Interviewer: The target is bacterial 4-oxalocrotonate tautomerase, with this sequence: MPTTLVEVRRQYSQAEEVGIIDAVHDALVSAFEIPVEDRNVRLIVHEPHRFACSPRHTLPEFYTLVSVDCFAGRSVRAKRKLYTEIVDRLAPFGIPRDHVTINLRESPTENWGYAGGKAACDMDLGFDVNV

The starting minibinder is: MSDLEILLKEIEKIAKEQGKEEDFKKLREYLEKNPEFQKKLEKALETGKAFDLIMVLIEEKDKISDKLYAFFGMMIYQVNYQEGGIKNFLEKNR

Co-folded model of the target and the binder:
Amino acid sequence: MPTTLVEVRRQYSQAEEVGIIDAVHDALVSAFEIPVEDRNVRLIVHEPHRFACSPRHTLPEFYTLVSVDCFAGRSVRAKRKLYTEIVDRLAPFGIPRDHVTINLRESPTENWGYAGGKAACDMDLGFDVNV
Amino acid sequence: MSDLEILLKEIEKIAKEQGKEEDFKKLREYLEKNPEFQKKLEKALETGKAFDLIMVLIEEKDKISDKLYAFFGMMIYQVNYQEGGIKNFLEKNR
Repeated sequence: MPTTLVEVRRQYSQAEEVGIIDAVHDALVSAFEIPVEDRNVRLIVHEPHRFACSPRHTLPEFYTLVSVDCFAGRSVRAKRKLYTEIVDRLAPFGIPRDHVTINLRESPTENWGYAGGKAACDMDLGFDVNV
Repeated sequence: MSDLEILLKEIEKIAKEQGKEEDFKKLREYLEKNPEFQKKLEKALETGKAFDLIMVLIEEKDKISDKLYAFFGMMIYQVNYQEGGIKNFLEKNR
């Protein structure tokens, strides 16, 4: 059950915004093997003066931060695949591959409440967390 | 007309609207020079999912120019968005 926030420094068109959300969702489906319907990606646009990035970025308006919260237990191989796929799938939107920062935050299932306020550790999740 | 040609006609239309005719010409030239890539796209279109088309494009990333990668990828996402899915688009235009 990943939940993901994408933060950007420019206003994309509506088609691009949906595509960015799809790109990140699709990377999670591919790398973490989550159900295709488990779509929990949101996008926030910042004014550039509110979202600083390193001056090393040659196209700073395209700097992109992807924060993924997920259950603990994914392999390092799955994580590496996720990072590569996010970068490759965001490239069509003009985002240089080296302008993407990905922060993966794992926590145990007892730290997740959903399905009417139930702890995830008390539920049948319906998919394999340990991929 | 193949499903790929149906898709490329819509991409051409969008490219003309956006002043990107030269990018479309380069896409056509790349496909003509790279028949294996073209065949992979034709196979991916059998599912009608943008996901599968983008995977074929990712597999080509080290052969295709960055500019053409971005153009084609963006066009796939654009058609998928405006048509409510590649499958729906193809079914409507066959």

Designer: Every structure and outcome here comes from computational prediction, with nothing measured in an assay.

Interviewer: What happens when the binder's Asn80 is mutated to Tyr?

Designer: The design comes out far behind in the prediction. Asn80, on binder helix 5, only grazes the target's Asp22, and with Tyr there is no reliable binding pose. A bulky ring may fit poorly beside that acidic side chain.

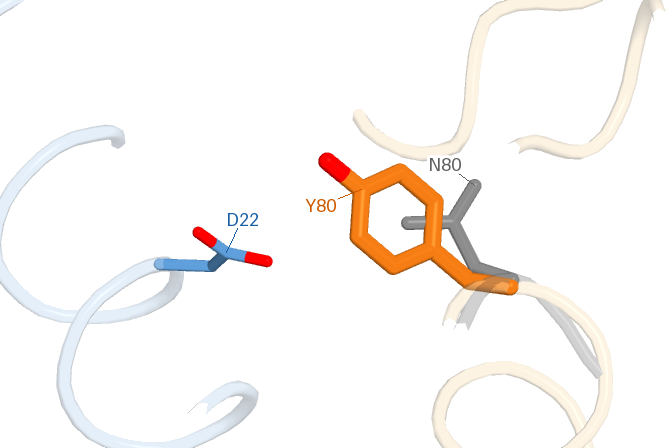
Asn80 to Tyr is overlaid on the earlier pose, with the old side chain gray, the new one orange and target Asp22 blue. The close-ups each come from a single predicted structure, whose polar contacts are dashed; the text counts only contacts that most of the models share.

Interviewer: How about Phe51 to Trp, Ala70 to Val, Gly73 to Ile and Tyr81 to Trp together?

Designer: That is predicted to bind far worse than the start. On helix 4, Phe51 rests against the target's Asp26 and Ser30. On helix 5, Ala70 and Gly73 lie by target Pro92, and Tyr81 hydrogen bonds to target Gln14. Every replacement is larger, so crowding could explain why the binder's placement becomes uncertain, but no single mutation can be blamed.

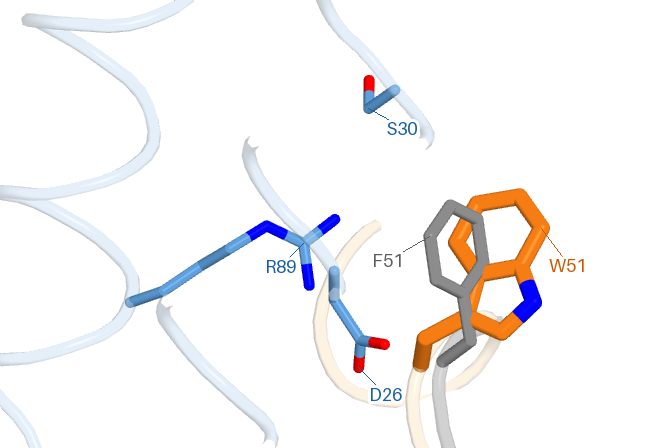
Phe51 to Trp is laid onto the earlier pose near target Asp26, Ser30 and Arg89.

Interviewer: And Ile58 to Arg with Tyr77 to Ile?

Designer: The pair falls far behind in the prediction, so the start remains the working design. Ile58, on helix 4, packs against the target's Asp88 and Arg89, while Tyr77, on helix 5, covers target Gly19, Pro92 and Phe93. With both changed, no convincing complex emerges.

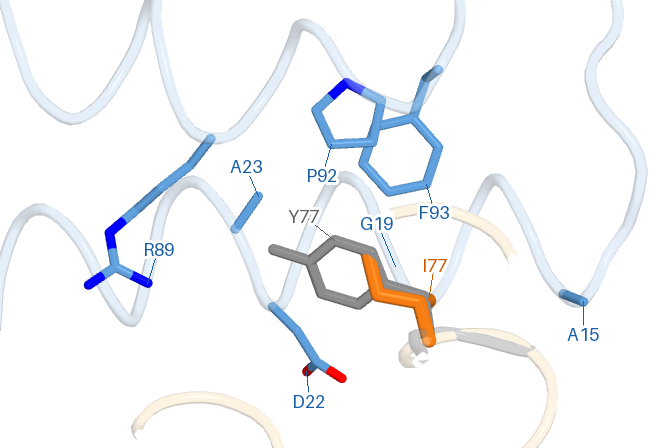
Tyr77 to Ile is overlaid on the earlier pose near target Gly19, Pro92 and Phe93.

Interviewer: What do Asp66 to Glu and Met74 to Tyr do?

Designer: This design is predicted to bind better, and both helix 5 mutations enter the working design. Glu66 keeps the salt bridge to the target's Arg97. Tyr74 retains methionine's packing against target Glu16 and Phe93, and adds contact with Pro92 and a hydrogen bond to Glu16. That may outweigh the loss of two other contacts, binder Tyr69 with target Ala91 and binder Tyr77 with target Pro92, though the gain belongs to the pair.

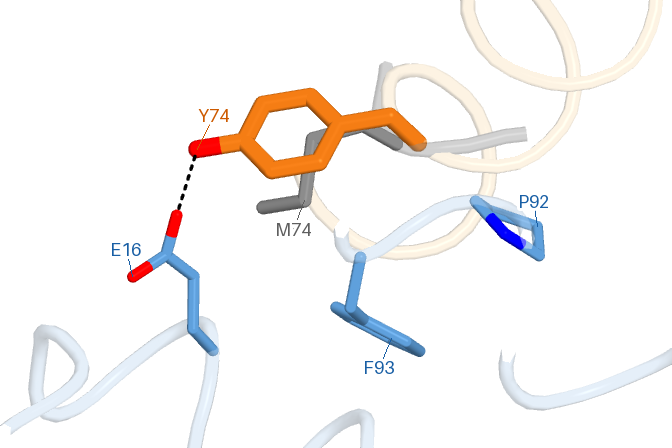
Met74 to Tyr is shown with target Glu16, Pro92 and Phe93.

Interviewer: How does Val56 to Ala fare?

Designer: The prediction is essentially unchanged, and Val stays. Neither side chain at this helix 4 position makes lasting contact with the target, which probably explains the indifference.

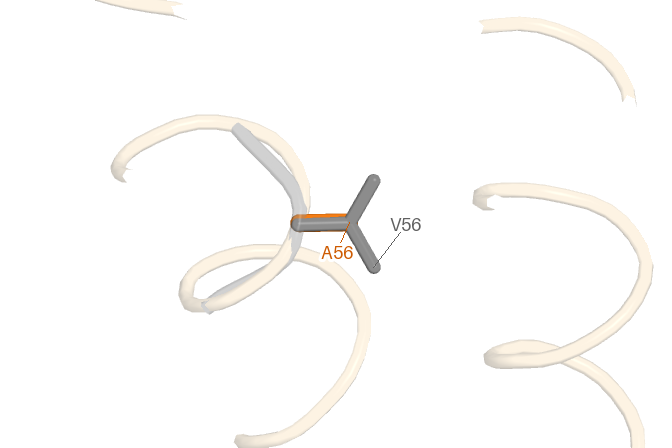
Val56 to Ala is shown with no target residue close enough to draw.

Interviewer: What about Ile58 to Arg alone?

Designer: Predicted binding is far worse. Ile58 lies against the target's Asp88 and Arg89, and Arg leaves the binder without a dependable pose. Although it could in principle pair with Asp88, it would also bring a long, positive side chain close to Arg89. Compact hydrophobic packing seems to suit this spot better.

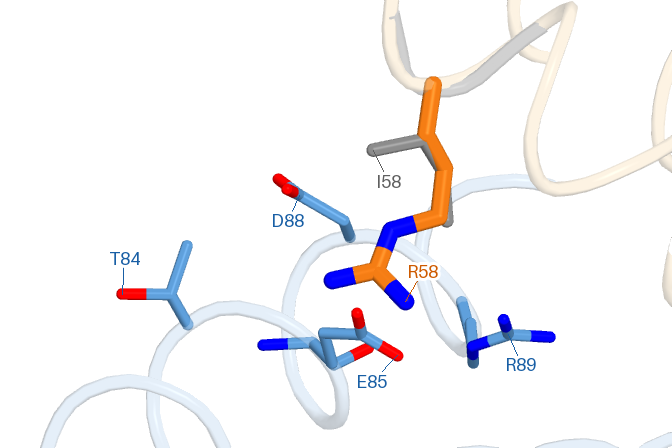
Ile58 to Arg is laid onto the earlier pose near target Glu85, Asp88 and Arg89.

Interviewer: Take Lys61 to Arg with Tyr77 to Trp.

Designer: Together they come out far behind in the prediction. Lys61, on helix 4, forms a salt bridge with the target's Asp88, and Tyr77 now sits against target Ala23 and Phe93. The mutations preserve charge and aromatic character, yet the docking becomes uncertain. Shape may matter at one or both positions.

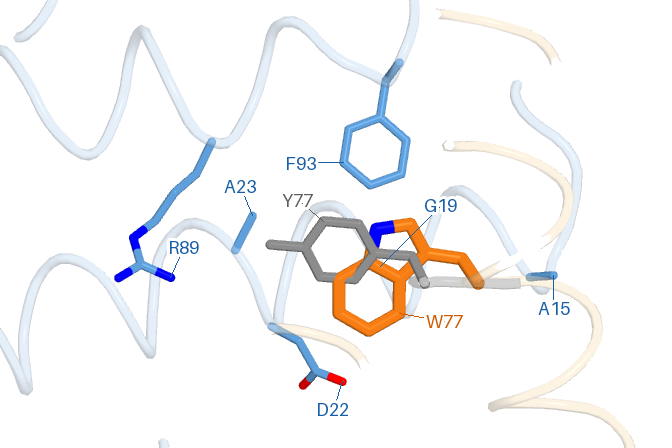
Tyr77 to Trp appears among target Gly19, Asp22, Ala23 and Phe93.

Interviewer: And Glu66 to Gln?

Designer: It is predicted to bind worse. The salt bridge to the target's Arg97 becomes a hydrogen bond. Gln is nearly the same size as Glu but neutral, which suggests that the negative charge itself is useful here.

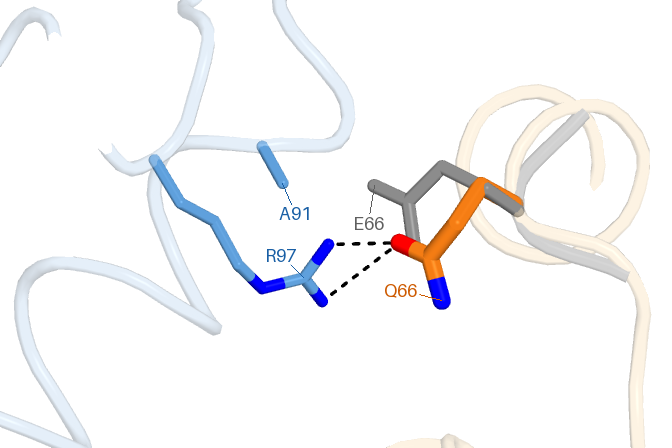
Glu66 to Gln is shown beside target Ala91 and Arg97.

Interviewer: What does Tyr77 to Ile do by itself?

Designer: It puts the design far behind in the prediction. The ring that meets the target's Ala23 and Phe93 is gone, and no clear binding arrangement remains. Hydrophobicity alone appears insufficient, perhaps because a short, branched side chain cannot match tyrosine's reach and flat face.

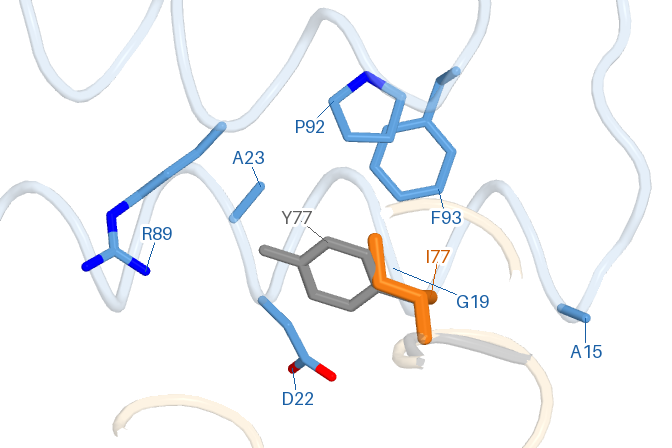
Tyr77 to Ile is superimposed on the earlier pose near target Gly19, Ala23 and Phe93.

Interviewer: Consider Ile58 to Gln, Lys61 to His, Glu66 to Val and Tyr74 to Leu.

Designer: The combination is predicted to bind far worse. It replaces the side chains that bridge to the target's Asp88 and Arg97, removes the hydroxyl that bonds to target Glu16, and makes binder position 58 polar. The binder can no longer be placed reliably, and the individual costs cannot be separated.

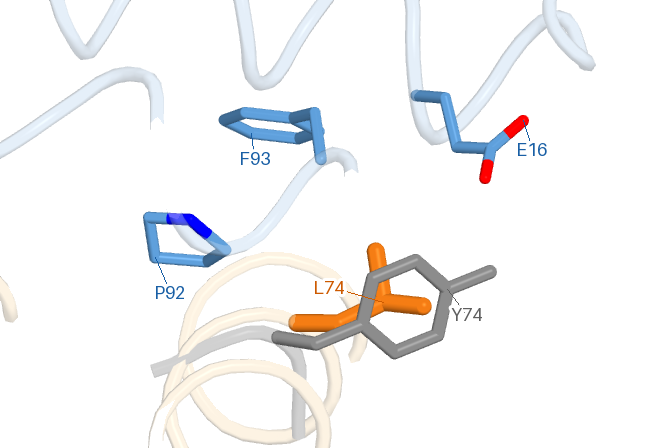
Tyr74 to Leu appears with target Glu16, Pro92 and Phe93.

Interviewer: How about Tyr69 to Arg and Tyr77 to Leu?

Designer: In the prediction, they land far behind. Tyr69, on helix 5, hydrogen bonds to the backbone of target Asp88 and leans on Pro92, while binder Tyr77 meets target Ala23 and Phe93. Without the two rings, the pose is unresolved. Losing Tyr77 might be enough, so this says little about Tyr69 alone.

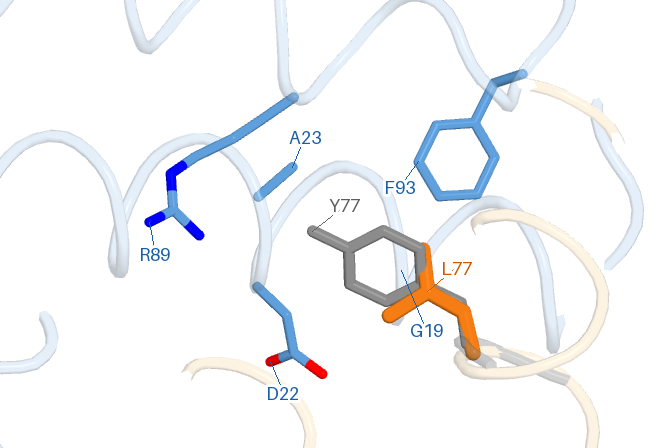
Tyr77 to Leu is overlaid on the earlier pose near target Gly19, Ala23 and Phe93.

Interviewer: What comes of Phe51 to Met, Tyr77 to Gln, Gln78 to Phe and Tyr81 to Arg?

Designer: Binding is predicted to be far worse. In the working design, Phe51 contacts the target's Asp26, Val29 and Ser30, Gln78 brushes target Ala15, and Tyr81 lies along target Gln14, Ala15 and Val18. The variant has no trustworthy pose. Tyr77 is again a suspect, though any of the four mutations could contribute.

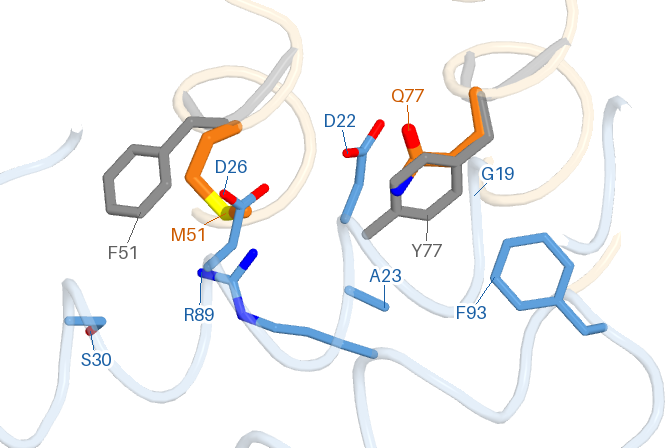
Tyr77 to Gln and Phe51 to Met are laid onto the earlier pose near target Ala23, Asp26, Ser30 and Phe93.

Interviewer: And Met55 to His?

Designer: That comes out ahead in the prediction and joins the working design. Met55, on helix 4, makes glancing contact with the target's Ser30, Glu85 and Arg89, and His only skims Arg89. The contacts don't explain the gain.

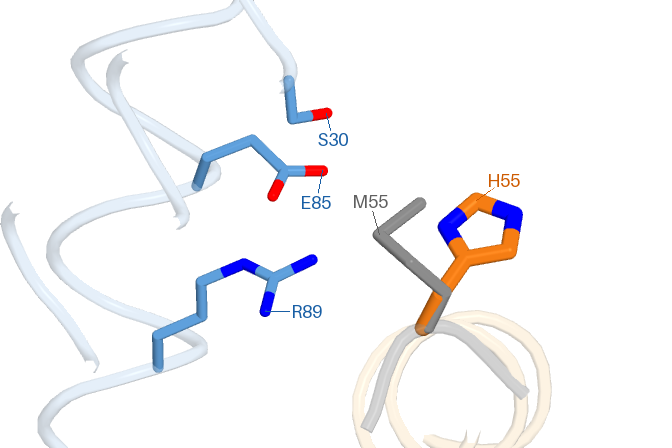
Met55 to His is shown near target Ser30, Glu85 and Arg89.

Interviewer: What about Phe51 to Lys, Ile54 to Met, His55 to Asp and Asn80 to Lys?

Designer: The design is predicted to bind better, and all four carry forward. Two faint contacts become salt bridges: Asp55 with the target's Arg89, and Lys80 with its Asp22. Lys51 still packs against target Asp26 and Val29, but loses Ser30 and puts a like charge near Arg89. Met54, on helix 4, trades isoleucine's packing against target Arg89 for light contact with Arg89 and Pro92. The new charge pairs plausibly outweigh these apparent costs, but neither is tested alone.

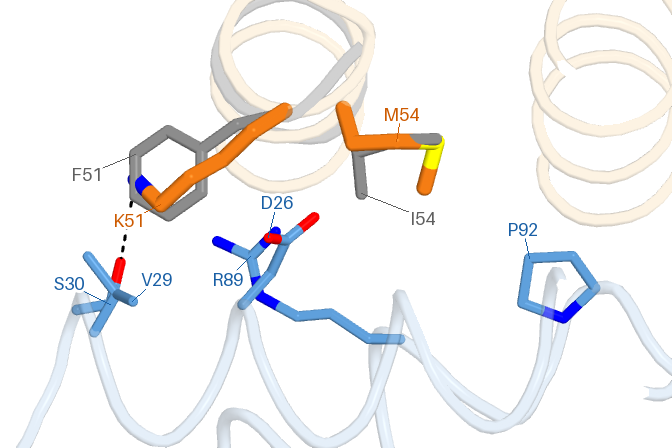
Phe51 to Lys and Ile54 to Met appear with target Asp26, Val29, Arg89 and Pro92.

Interviewer: How does Tyr81 to Lys compare?

Designer: It falls behind in the prediction. Lys still packs against the target's Ala15 and Val18, but loses both the hydrogen bond and the packing with Gln14. Tyrosine's ring and hydroxyl seem to serve this partly polar patch better than a flexible chain does.

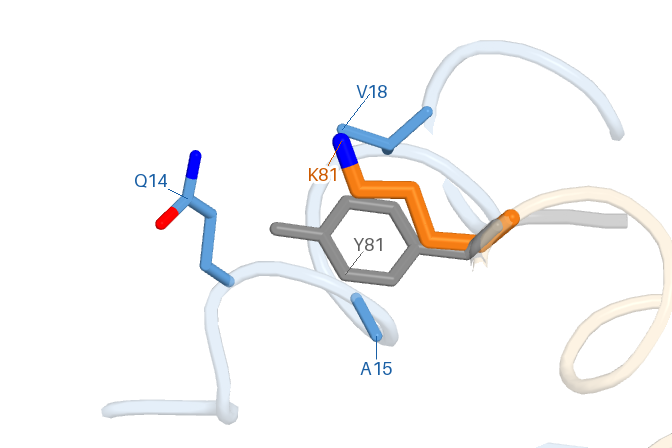
Tyr81 to Lys is shown against target Gln14, Ala15 and Val18.

Interviewer: And Ala70 to Glu?

Designer: The two designs are about level in the prediction, so Ala stays. Glu settles against the target's Ala91 and Pro92, which Ala scarcely reaches. It gains no salt bridge on that loop, and the extra contact brings no evident benefit.

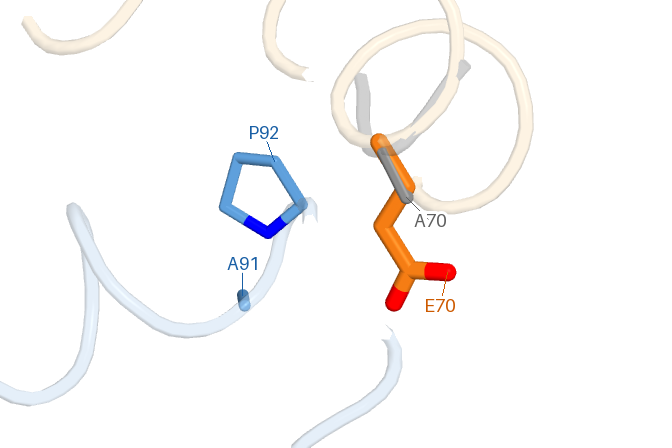
Ala70 to Glu appears beside target Ala91 and Pro92.

Interviewer: Take Met54 to Arg, Asp55 to Asn, Gln78 to Met and Lys80 to Arg.

Designer: This set is predicted to bind far worse. Arg54 gains a salt bridge to the target's Asp26, Met78 packs against target Ala15 and Glu16, and Arg80 keeps the bridge to target Asp22. However, Arg54 sits close to target Arg89, Asn55 offers that arginine a hydrogen bond in place of a salt bridge, and binder Lys51 loses its packing. A poorer charge balance around Arg89 is a plausible cause.

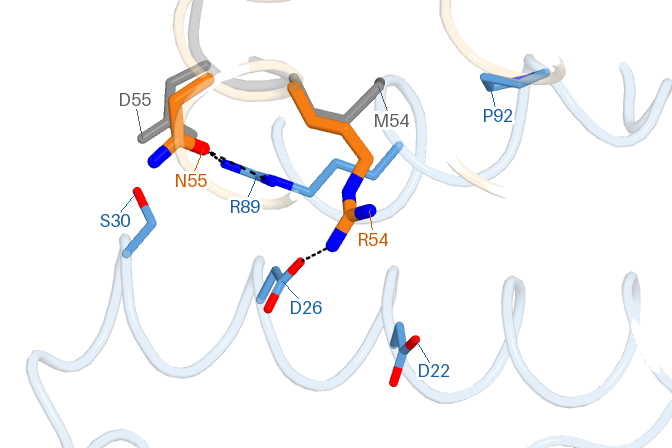
Met54 to Arg and Asp55 to Asn are shown with target Asp26, Ser30 and Arg89.

Interviewer: What happens with Tyr74 to Lys?

Designer: Predicted binding is much the same, and the working design keeps Tyr. Lys packs against the target's Glu16 and Pro92, loses Phe93, and replaces the hydrogen bond to Glu16 with a salt bridge. Charge pairing may compensate for the missing ring.

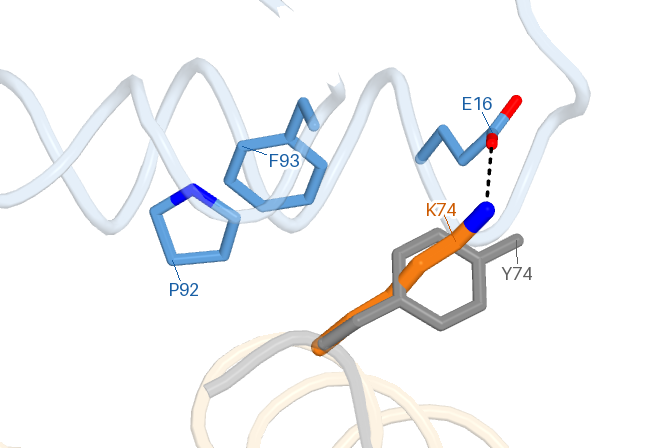
Tyr74 to Lys appears near target Glu16, Pro92 and Phe93.

Interviewer: And Asp55 to Glu with Ile58 to Val?

Designer: They come out behind in the prediction. The longer Glu55 loses the salt bridge to the target's Arg89, and the shorter Val58 only grazes target Glu85, Asp88 and Arg89. Binder Lys51 also slips off target Val29. Both mutations preserve the chemistry, so length probably matters at one or both sites.

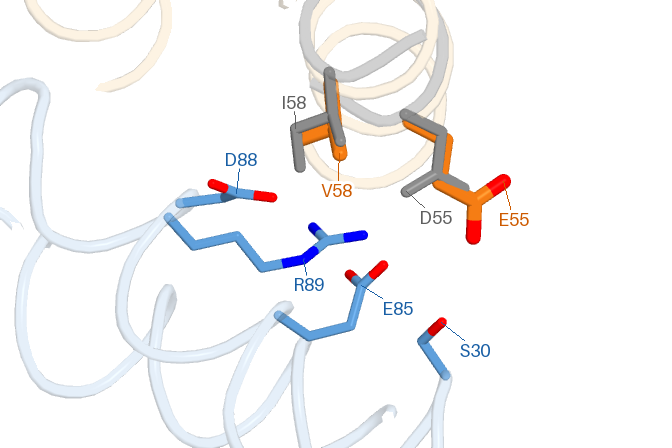
Ile58 to Val and Asp55 to Glu are shown with target Glu85, Asp88 and Arg89.

Interviewer: Which design is best overall?

Designer: The one carrying Phe51 to Lys, Ile54 to Met, Met55 to Asp, Asp66 to Glu, Met74 to Tyr and Asn80 to Lys. It is predicted to bind far better than the start, with a confidently modelled interface.

Its sequence is: MSDLEILLKEIEKIAKEQGKEEDFKKLREYLEKNPEFQKKLEKALETGKAKDLMDVLIEEKDKISEKLYAFFGYMIYQVKYQEGGIKNFLEKNR

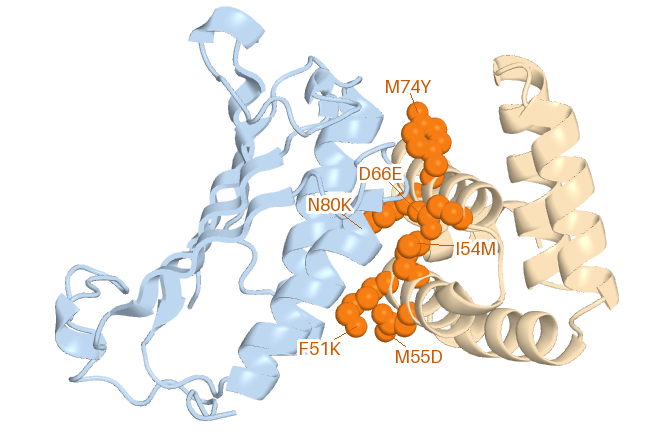
The whole complex shows the target in pale blue and the binder in pale orange, with side chains that differ from the start as orange spheres.

Interviewer: So what does this target want from a binder?

Designer: The predictions favor closely fitted packing and complementary charges along binder helices 4 and 5. Single mutations support Ile58 against the target's Asp88 and Arg89, Tyr77 against its Ala23 and Phe93, Tyr81 bonding to its Gln14, and an acid at position 66 facing its Arg97. Position 74 does about equally well with Tyr or Lys, both offering target Glu16 a polar partner.

The favored design also pairs Asp55 with target Arg89, Lys80 with target Asp22 and Lys61 with target Asp88. Its Tyr69 bonds to the target's backbone, and its Lys51 rests on target Asp26 and Val29. Evidence for these choices comes from combined mutations, so each is less certain.

The predictions argue against Arg at binder position 58, Tyr at 80, Lys at 81 and neutralizing 66, and every design that replaces Tyr77 falls far behind. Even conservative swaps deserve caution where a side chain already fits, since keeping the charge or hydrophobicity does not ensure keeping the modelled contact.